# Shaping a minibinder against a PaaX-like Cas2-like domain

An aspartate sat on a loop of the target, placing a negative charge just beyond a patch of largely hydrophobic strands. The target was the transcriptional repressor PaaX-like central Cas2-like domain-containing protein from the Parcubacteria group, possibly a single domain of it, and the binder was a helical minibinder of 77 residues. All structures and outcomes here were computed predictions about the interface, not measurements.

Target sequence: MLYRIDEIQLKKPTIWDKKWRLIMFDIPHNKKASRDALRAKLRQLDFYPLQKSVFVTPYPCEDEIDFIGSVFGVRSHILILSLPTFSEDGTWQNYFNLKKL

Starting binder: MLTEEEVIEEIKKANFKILERMLETMVENGYKIDSEVLEIVEYLIEKIEGAESIEEALDALEEVQEVADEYEEKASQ

Predicted complex (target, then binder):
């Protein structure tokens, strides 16, 4: 097993593929502890918090999210959307320093 | 990879799924869907359907999730 929940890290390629990955979750109240744990892990991995349950990264992350979601028992509540860069994403690019890449 | 319009639609789908789950949870726990709840749901549906940007769709999602969290909390007491 290459993944351990406490040691998992995103691969951060030096060349951005011009894609965003939105991580959106809808975790019901009876799983609040898992929701809080997921949110804390995403912040630890430097995902940008757009909202309480919406995060974004420029980096590939599907395998990592699959693993994290499985560990916390909430994978079925997580949606990953991949979208291209767009004209109004300047705040996101600034947060990740992508204009210098 | 999705277009911007396709992403907006996926966010709207997520909004509606949350509303559906909220209502199902309320019914399963014996709560009536009264006129007050219906008025809130109608407002949220209009906000979701009116969203024309990623920002607007995410704004709707934030409000939908806050409302759903509140009602689901009440239903599980």
């Amino acid at each position: 097993m290459l993944y351990r929940i406490d040691e998992i890290q995103l691969k951060k390629p030096t060349i951005w593929d011009k894609k965003w990955r939105l991580i959106m979750f809808d975790i019901p109240h009876n799983k609040k502890a898992s929701r809080d744990a997921l949110r804390a892990k995403l912040r630890q991995l430097d995902f940008y918090p757009l909202q309480k349950s919406v995060f974004v990264t420029p980096y590939p992350c599907e395998d990592e999210i699959d693993f994290i979601g499985s560990v916390f028992g909430v994978r079925s509540h997580i949606l990953i959307l991949s979208l291209p860069t767009f004209s109004e994403d300047g705040t996101w690019q600034n947060y990740f320093n992508l204009k210098k890449l | 990879m999705l277009t911007e319009e396709e992403v907006i639609e996926e966010i709207k789908k997520a909004n509606f799924k949350i509303l559906e789950r909220m209502l199902e949870t309320m019914v399963e726990n014996g709560y009536k869907i009264d006129s007050e709840v219906l008025e809130i749901v109608e407002y949220l549906i209009e906000k979701i359907e009116g969203a024309e940007s990623i920002e607007e769709a995410l704004d709707a999602l934030e409000e939908v999730q806050e409302v759903a969290d509140e009602y689901e909390e009440k239903a599980s007491q």

In the starting model, the binder's first helix ran past target L83, L81 and M24 to that aspartate, D26. Its third helix passed target F86, V54 and Q51 on the way to R35 and H29. Each step made one edit to the parent sequence, meaning the best design so far, and only a predicted improvement was carried forward.

## The target loop from D26 to H29

Introducing I18->E in the first helix brought a large decline in predicted binding. The isoleucine had rested against target D26, whereas the glutamate variant could not be placed reliably on the target. Setting one carboxylate beside another probably caused repulsion, and the parent sequence kept I18.

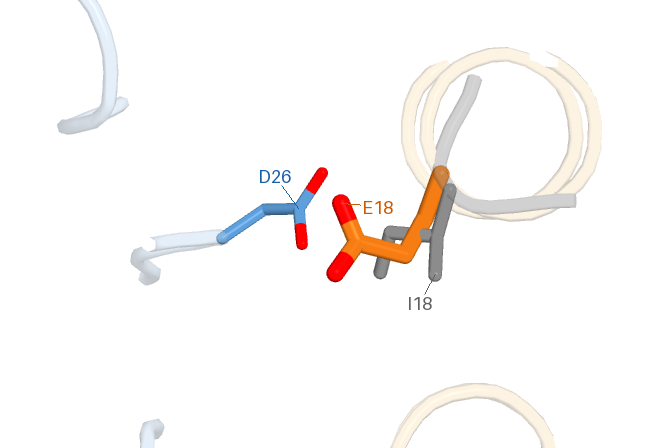
Binder edit I18->E beside target D26, with the variant laid onto the parent's pose, the old side chain gray, the new one orange and target residues blue. Each close-up shows one of several predicted models, with close polar atoms joined by dashes; some don't hold up in repeat predictions, and the text doesn't count them.

The binder carrying E73->K matched the parent sequence in modelled binding. Glutamate and lysine both lay against target H29 from near the end of the third helix. Since the contact survived a charge reversal, it seemed to owe little to charge. The edit was not kept.

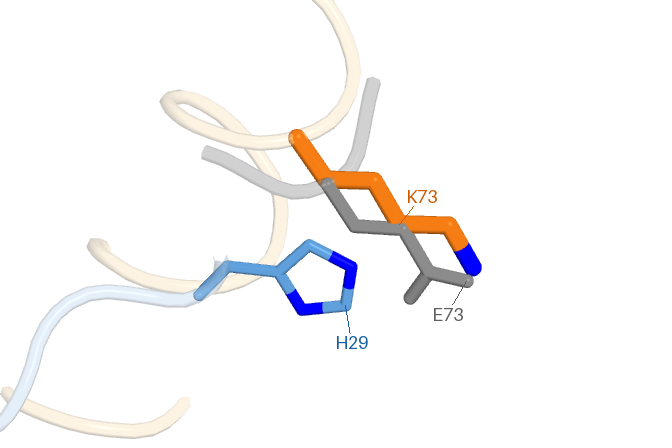
Binder edit E73->K next to target H29.

Binding was next examined for S76->P, and the prediction was parity with the parent sequence. Neither residue made a lasting contact with the target. Proline usually disrupts a helix, but so near the binder's C-terminus there was presumably little to disturb. S76 stayed.

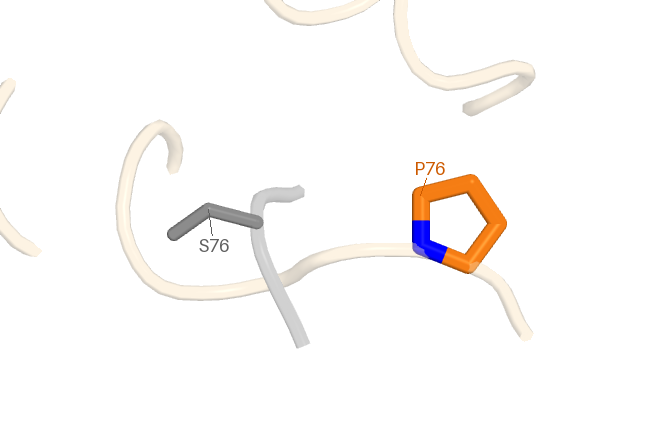
Binder edit S76->P, with the old binder laid onto the new pose and no target residue near enough to draw.

## The binder's N-terminal loop and first helix

With L2->S came a decline in predicted binding, and the edit was dropped. L2 had formed a backbone-to-backbone hydrogen bond with target S82, and the variant had no dependable bound arrangement. Serine has the same backbone groups, so that bond alone did not explain the loss. A longer side chain may have helped hold the binder's loop in place.

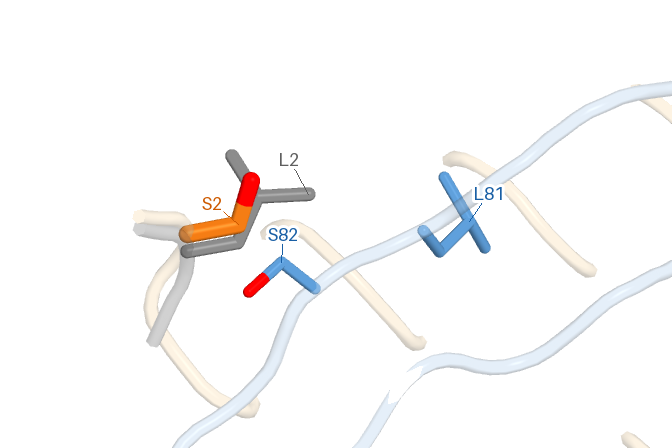
Binder edit L2->S near target L81 and S82.

Carrying R21->Y, the binder was predicted to underperform the parent sequence. The arginine had formed a salt bridge with target D26, and with tyrosine the binder's position became uncertain. Tyrosine can donate a hydrogen bond but offers no positive charge, which the aspartate probably favored. R21 was retained.

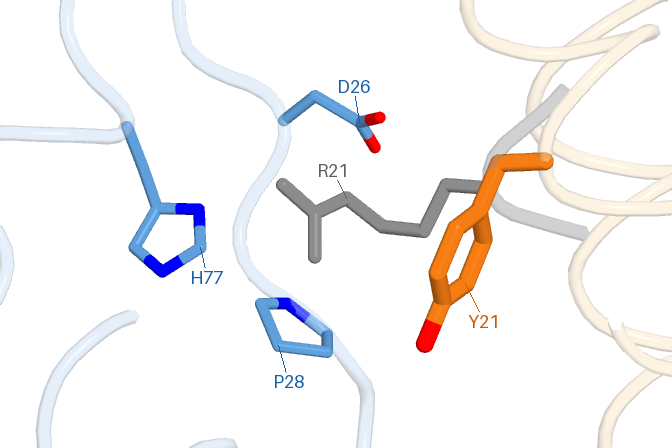
Binder edit R21->Y with target D26, P28 and H77.

For E10->N, the computed result was a loss of binding relative to the parent sequence. E10 had leaned on target L81, while the variant yielded no trustworthy complex. A charged residue can pack through its methylene groups, and asparagine, one carbon shorter, may have lacked the reach. The glutamate stayed.

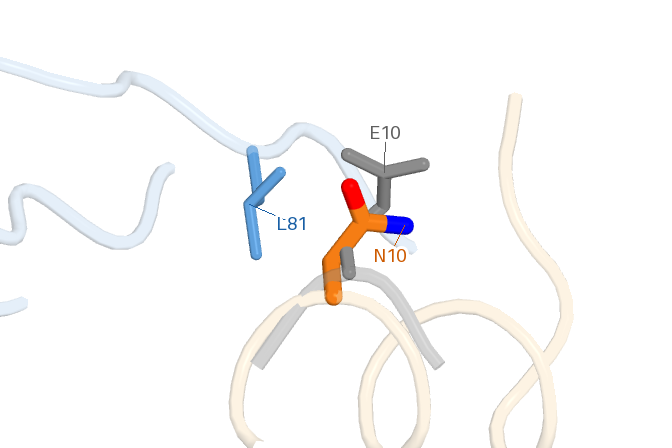
Binder edit E10->N beside target L81.

Introducing L2->Q produced no real shift in predicted binding, so it was not adopted. Glutamine preserved the backbone pairing with target S82 and added a side-chain hydrogen bond to that residue's backbone. Taken with the serine result, this suggested that length mattered more here than hydrophobicity.

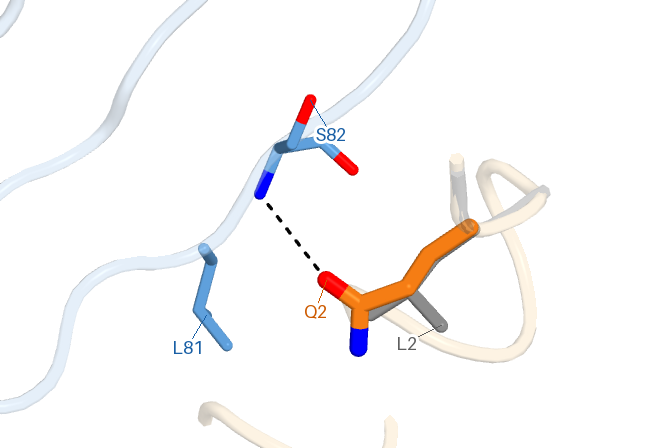
Binder edit L2->Q near target L81 and S82.

## Along the binder's third helix

The binder with E62->K was expected to bind about as well as the parent sequence, which stayed unchanged. Both side chains lay against target Q51. That neutral amide apparently accepted a long, flexible neighbor of either charge.

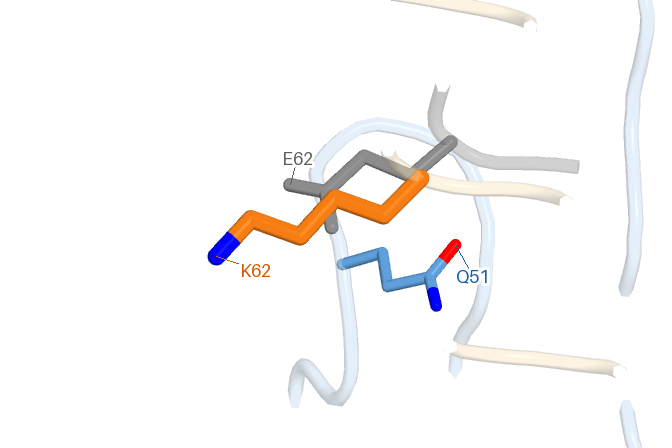
Binder edit E62->K next to target Q51.

When L58->F was examined, the result was a large loss in predicted binding. L58 had nestled against target V54 while its backbone hydrogen-bonded to target Q51. With phenylalanine, no convincing placement emerged. The rigid ring was probably too bulky for this closely fitted spot, and the edit was discarded.

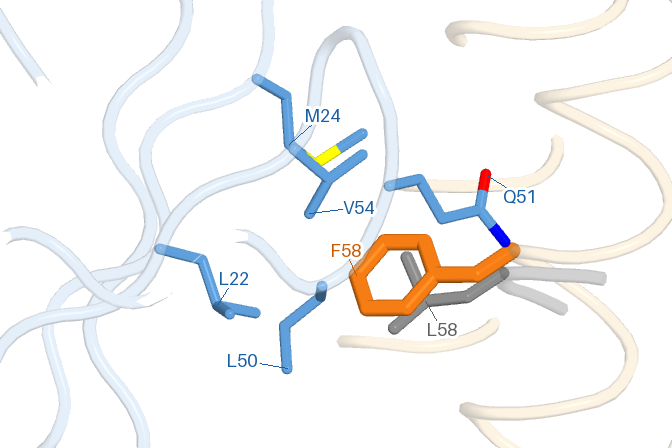
Binder edit L58->F among target L22, M24, L50, Q51 and V54.

Making the edit D59->S left modelled binding essentially where it was. Aspartate had only grazed target Q51, and serine did the same. Neighbors in a helix point about a hundred degrees apart, which likely let this position matter little despite following L58. D59 remained.

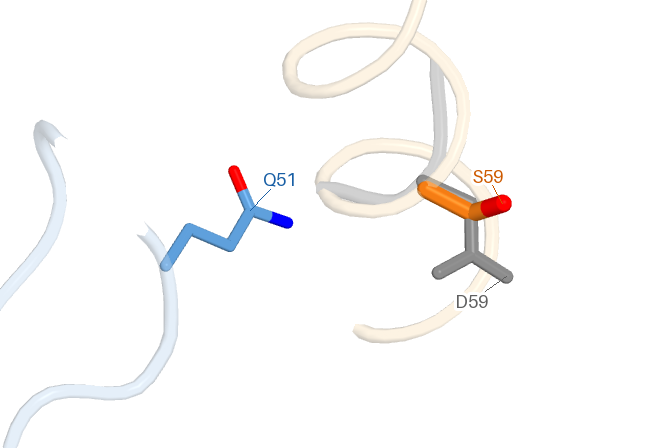
Binder edit D59->S beside target Q51.

The binder bearing I54->V fell short of the parent sequence in predicted binding. I54 had packed against target F86, and the valine variant could not be positioned with confidence. Removing even one carbon may have loosened the cover over that aromatic ring, so isoleucine stayed.

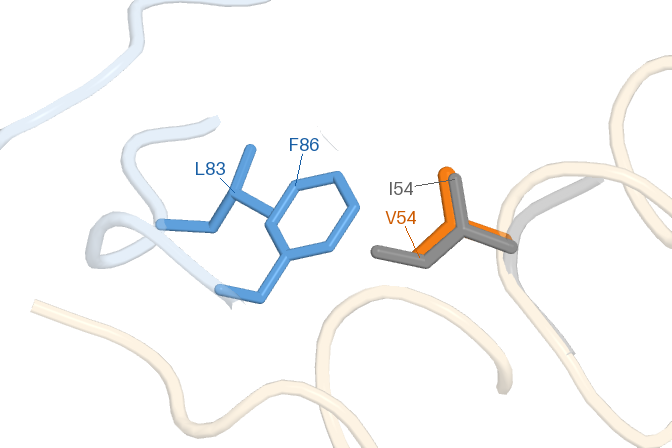
Binder edit I54->V near target L83 and F86.

For L58->S, computed binding came out level with the parent sequence, and the edit was not kept. Serine touched target L50, Q51 and V54, without the earlier backbone hydrogen bond to Q51. Elsewhere, binder A14 settled against target M24, and binder R21 traded its salt bridge with target D26 for a hydrogen bond to that residue's backbone and contact with target P28. These changes may have balanced out. Position 58 thus seemed to tolerate shrinking far better than growing.

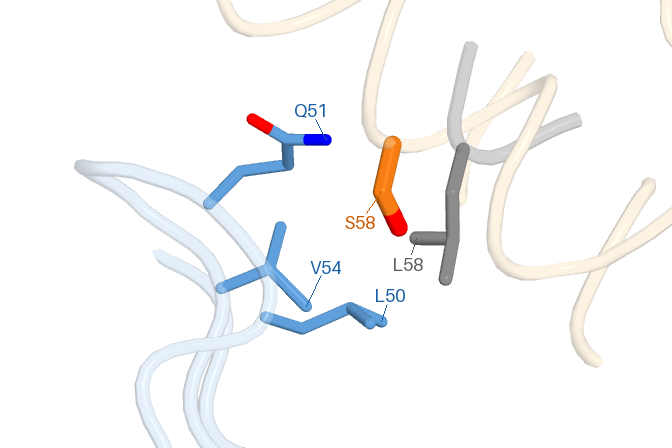
Binder edit L58->S with target L50, Q51 and V54.

Introducing E73->R gave no appreciable change in predicted binding. Arginine rested on target H29 as glutamate had, and binder R21 gained a hydrogen bond to the backbone of target D26. Charge at position 73 again appeared unimportant, and the parent sequence stood.

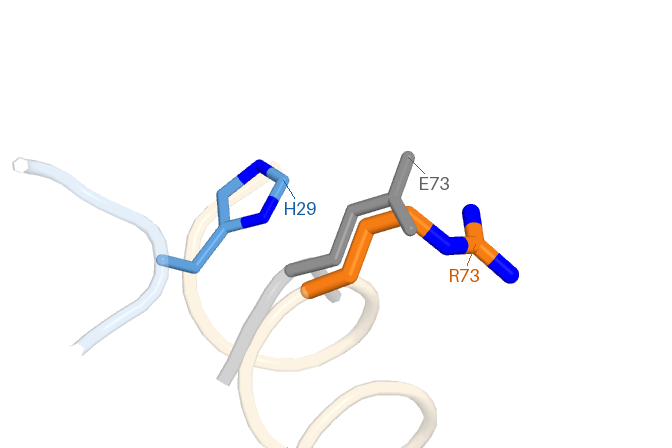
Binder edit E73->R next to target H29.

With L61->K, the binder underperformed the parent sequence in modelled binding. L61 had only brushed target M24, Q51 and V54, yet the lysine variant found no reliable fit. A charge would probably be costly to bury in these mostly nonpolar surroundings, however light the original contact. Leucine was retained.

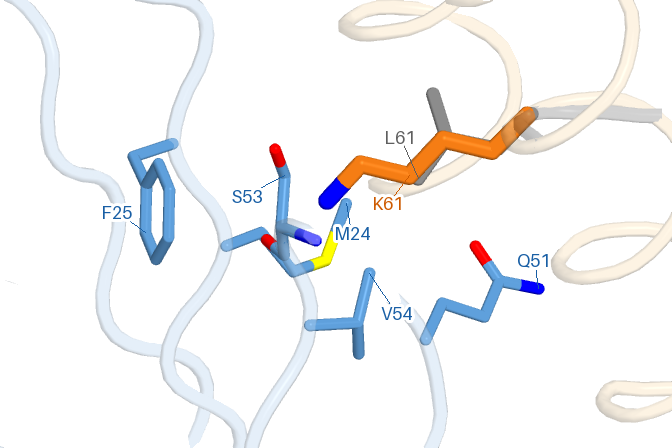
Binder edit L61->K, laid onto the parent's pose, with target M24, F25, Q51, S53 and V54.

## The first helix, from target F86 to D26

Binding was then examined for E4->L, and the prediction was a large gain over the parent sequence. Binder E4 had sat close to the like charge of target E88. Leucine instead packed against target L83, P84 and F86. The edit plausibly both relieved repulsion and covered a hydrophobic patch, though this step could not separate the two effects. The variant became the parent sequence.

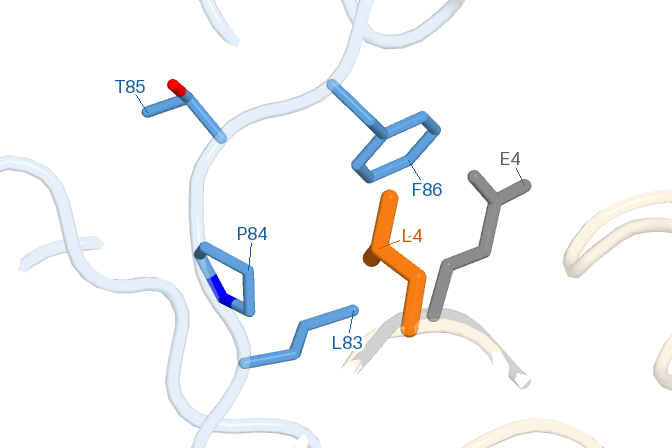
Binder edit E4->L with target L83, P84, T85 and F86.

Adding I18->T to that parent improved predicted binding, and the edit was carried forward. Threonine kept the contact with target D26 and also hydrogen-bonded to it. Binder R21 gained a hydrogen bond to the D26 backbone and contact with target P28, while binder Q65 gained a hydrogen bond to target S53. The contrast with I18->E suggested that polarity alone was not enough: a small neutral donor complemented the aspartate, where another acid opposed it.

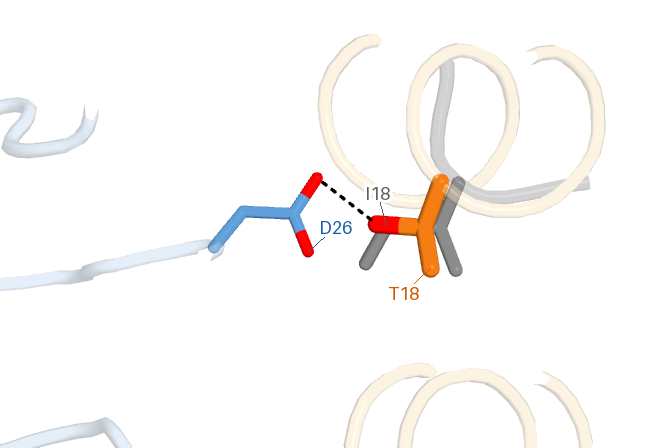
Binder edit I18->T beside target D26.

The binder that also carried A14->M outperformed the parent sequence in computed binding and replaced it. Alanine had scarcely reached target M24, whereas methionine lay against target M24, F25, D26 and L79. Its long, flexible side chain probably filled space that alanine left empty. Binder L4 lost its contact with target P84, apparently an affordable price.

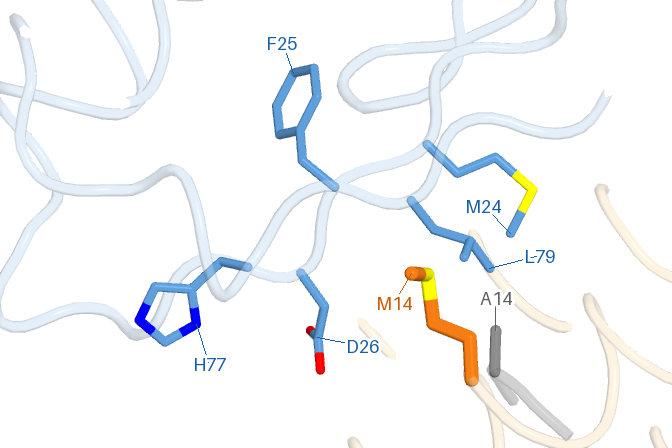
Binder edit A14->M among target M24, F25, D26, H77 and L79.

## The edges of the interface

Examined on this updated parent sequence, E73->K gave parity in predicted binding. Lysine again took over the contact that glutamate made with target H29. The edits in the first helix seemed not to have made this position any more selective, and E73 stayed.

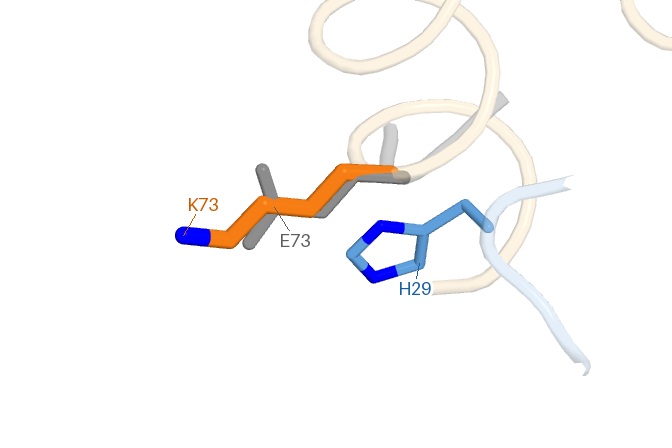
Binder edit E73->K in the updated parent sequence, next to target H29.

Introducing M1->Y caused a large decline in predicted binding, and it was rejected. Methionine had touched target K19, L83 and P84. Tyrosine kept K19 and P84 but met target S82 in place of L83. The stiff ring may have been unable to follow methionine onto the hydrophobic leucine, although this modest change in contacts did not fully explain so large a loss.

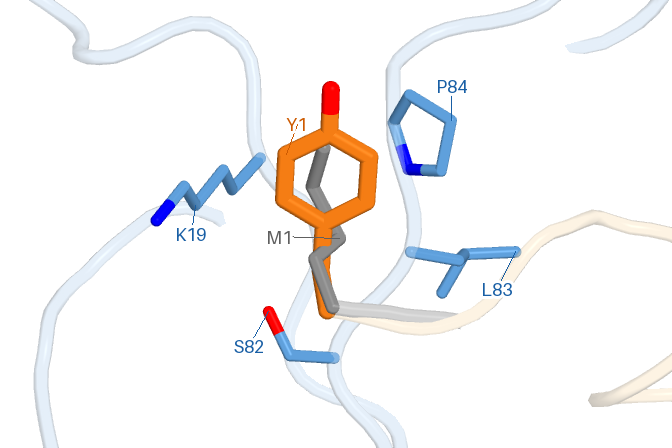
Binder edit M1->Y with target K19, S82, L83 and P84.

## The interface as a whole

The best design combined E4->L, A14->M and I18->T. It was predicted to bind far better than the starting binder, and its interface was modelled with confidence.

Final binder: MLTLEEVIEEIKKMNFKTLERMLETMVENGYKIDSEVLEIVEYLIEKIEGAESIEEALDALEEVQEVADEYEEKASQ

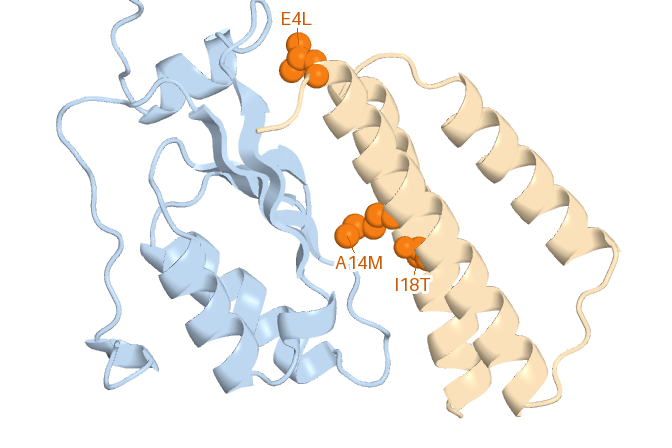
The whole final complex, with the target pale blue, the binder pale orange and side chains that differ from the start as orange spheres.

The predictions favored well-fitted nonpolar side chains over the target's hydrophobic surface: leucine at binder position 4 against target F86, methionine at 14 against target M24 and L79, and methionine at 1 against target L83. They also favored keeping binder E10, I54 and L61 over the replacements tried. Binder V7 and I11 added packing, and binder Q65 and D69 added polar contacts, including a salt bridge from D69 to target R35, but these positions were never edited.

Around target D26, the predictions favored a small hydrogen-bond donor at binder position 18 and a positive arginine at 21. They disfavored acids at binder positions 4 and 18, aromatic rings at 1, 21 and 58, lysine at 61, and the shorter side chains tried at 2, 10 and 54. Binder positions 59, 62, 73 and 76 accepted their edits with little predicted effect. In these models, the target was best served by a binder that covered its hydrophobic strands without crowding them and met its loop aspartate with donors and positive charge.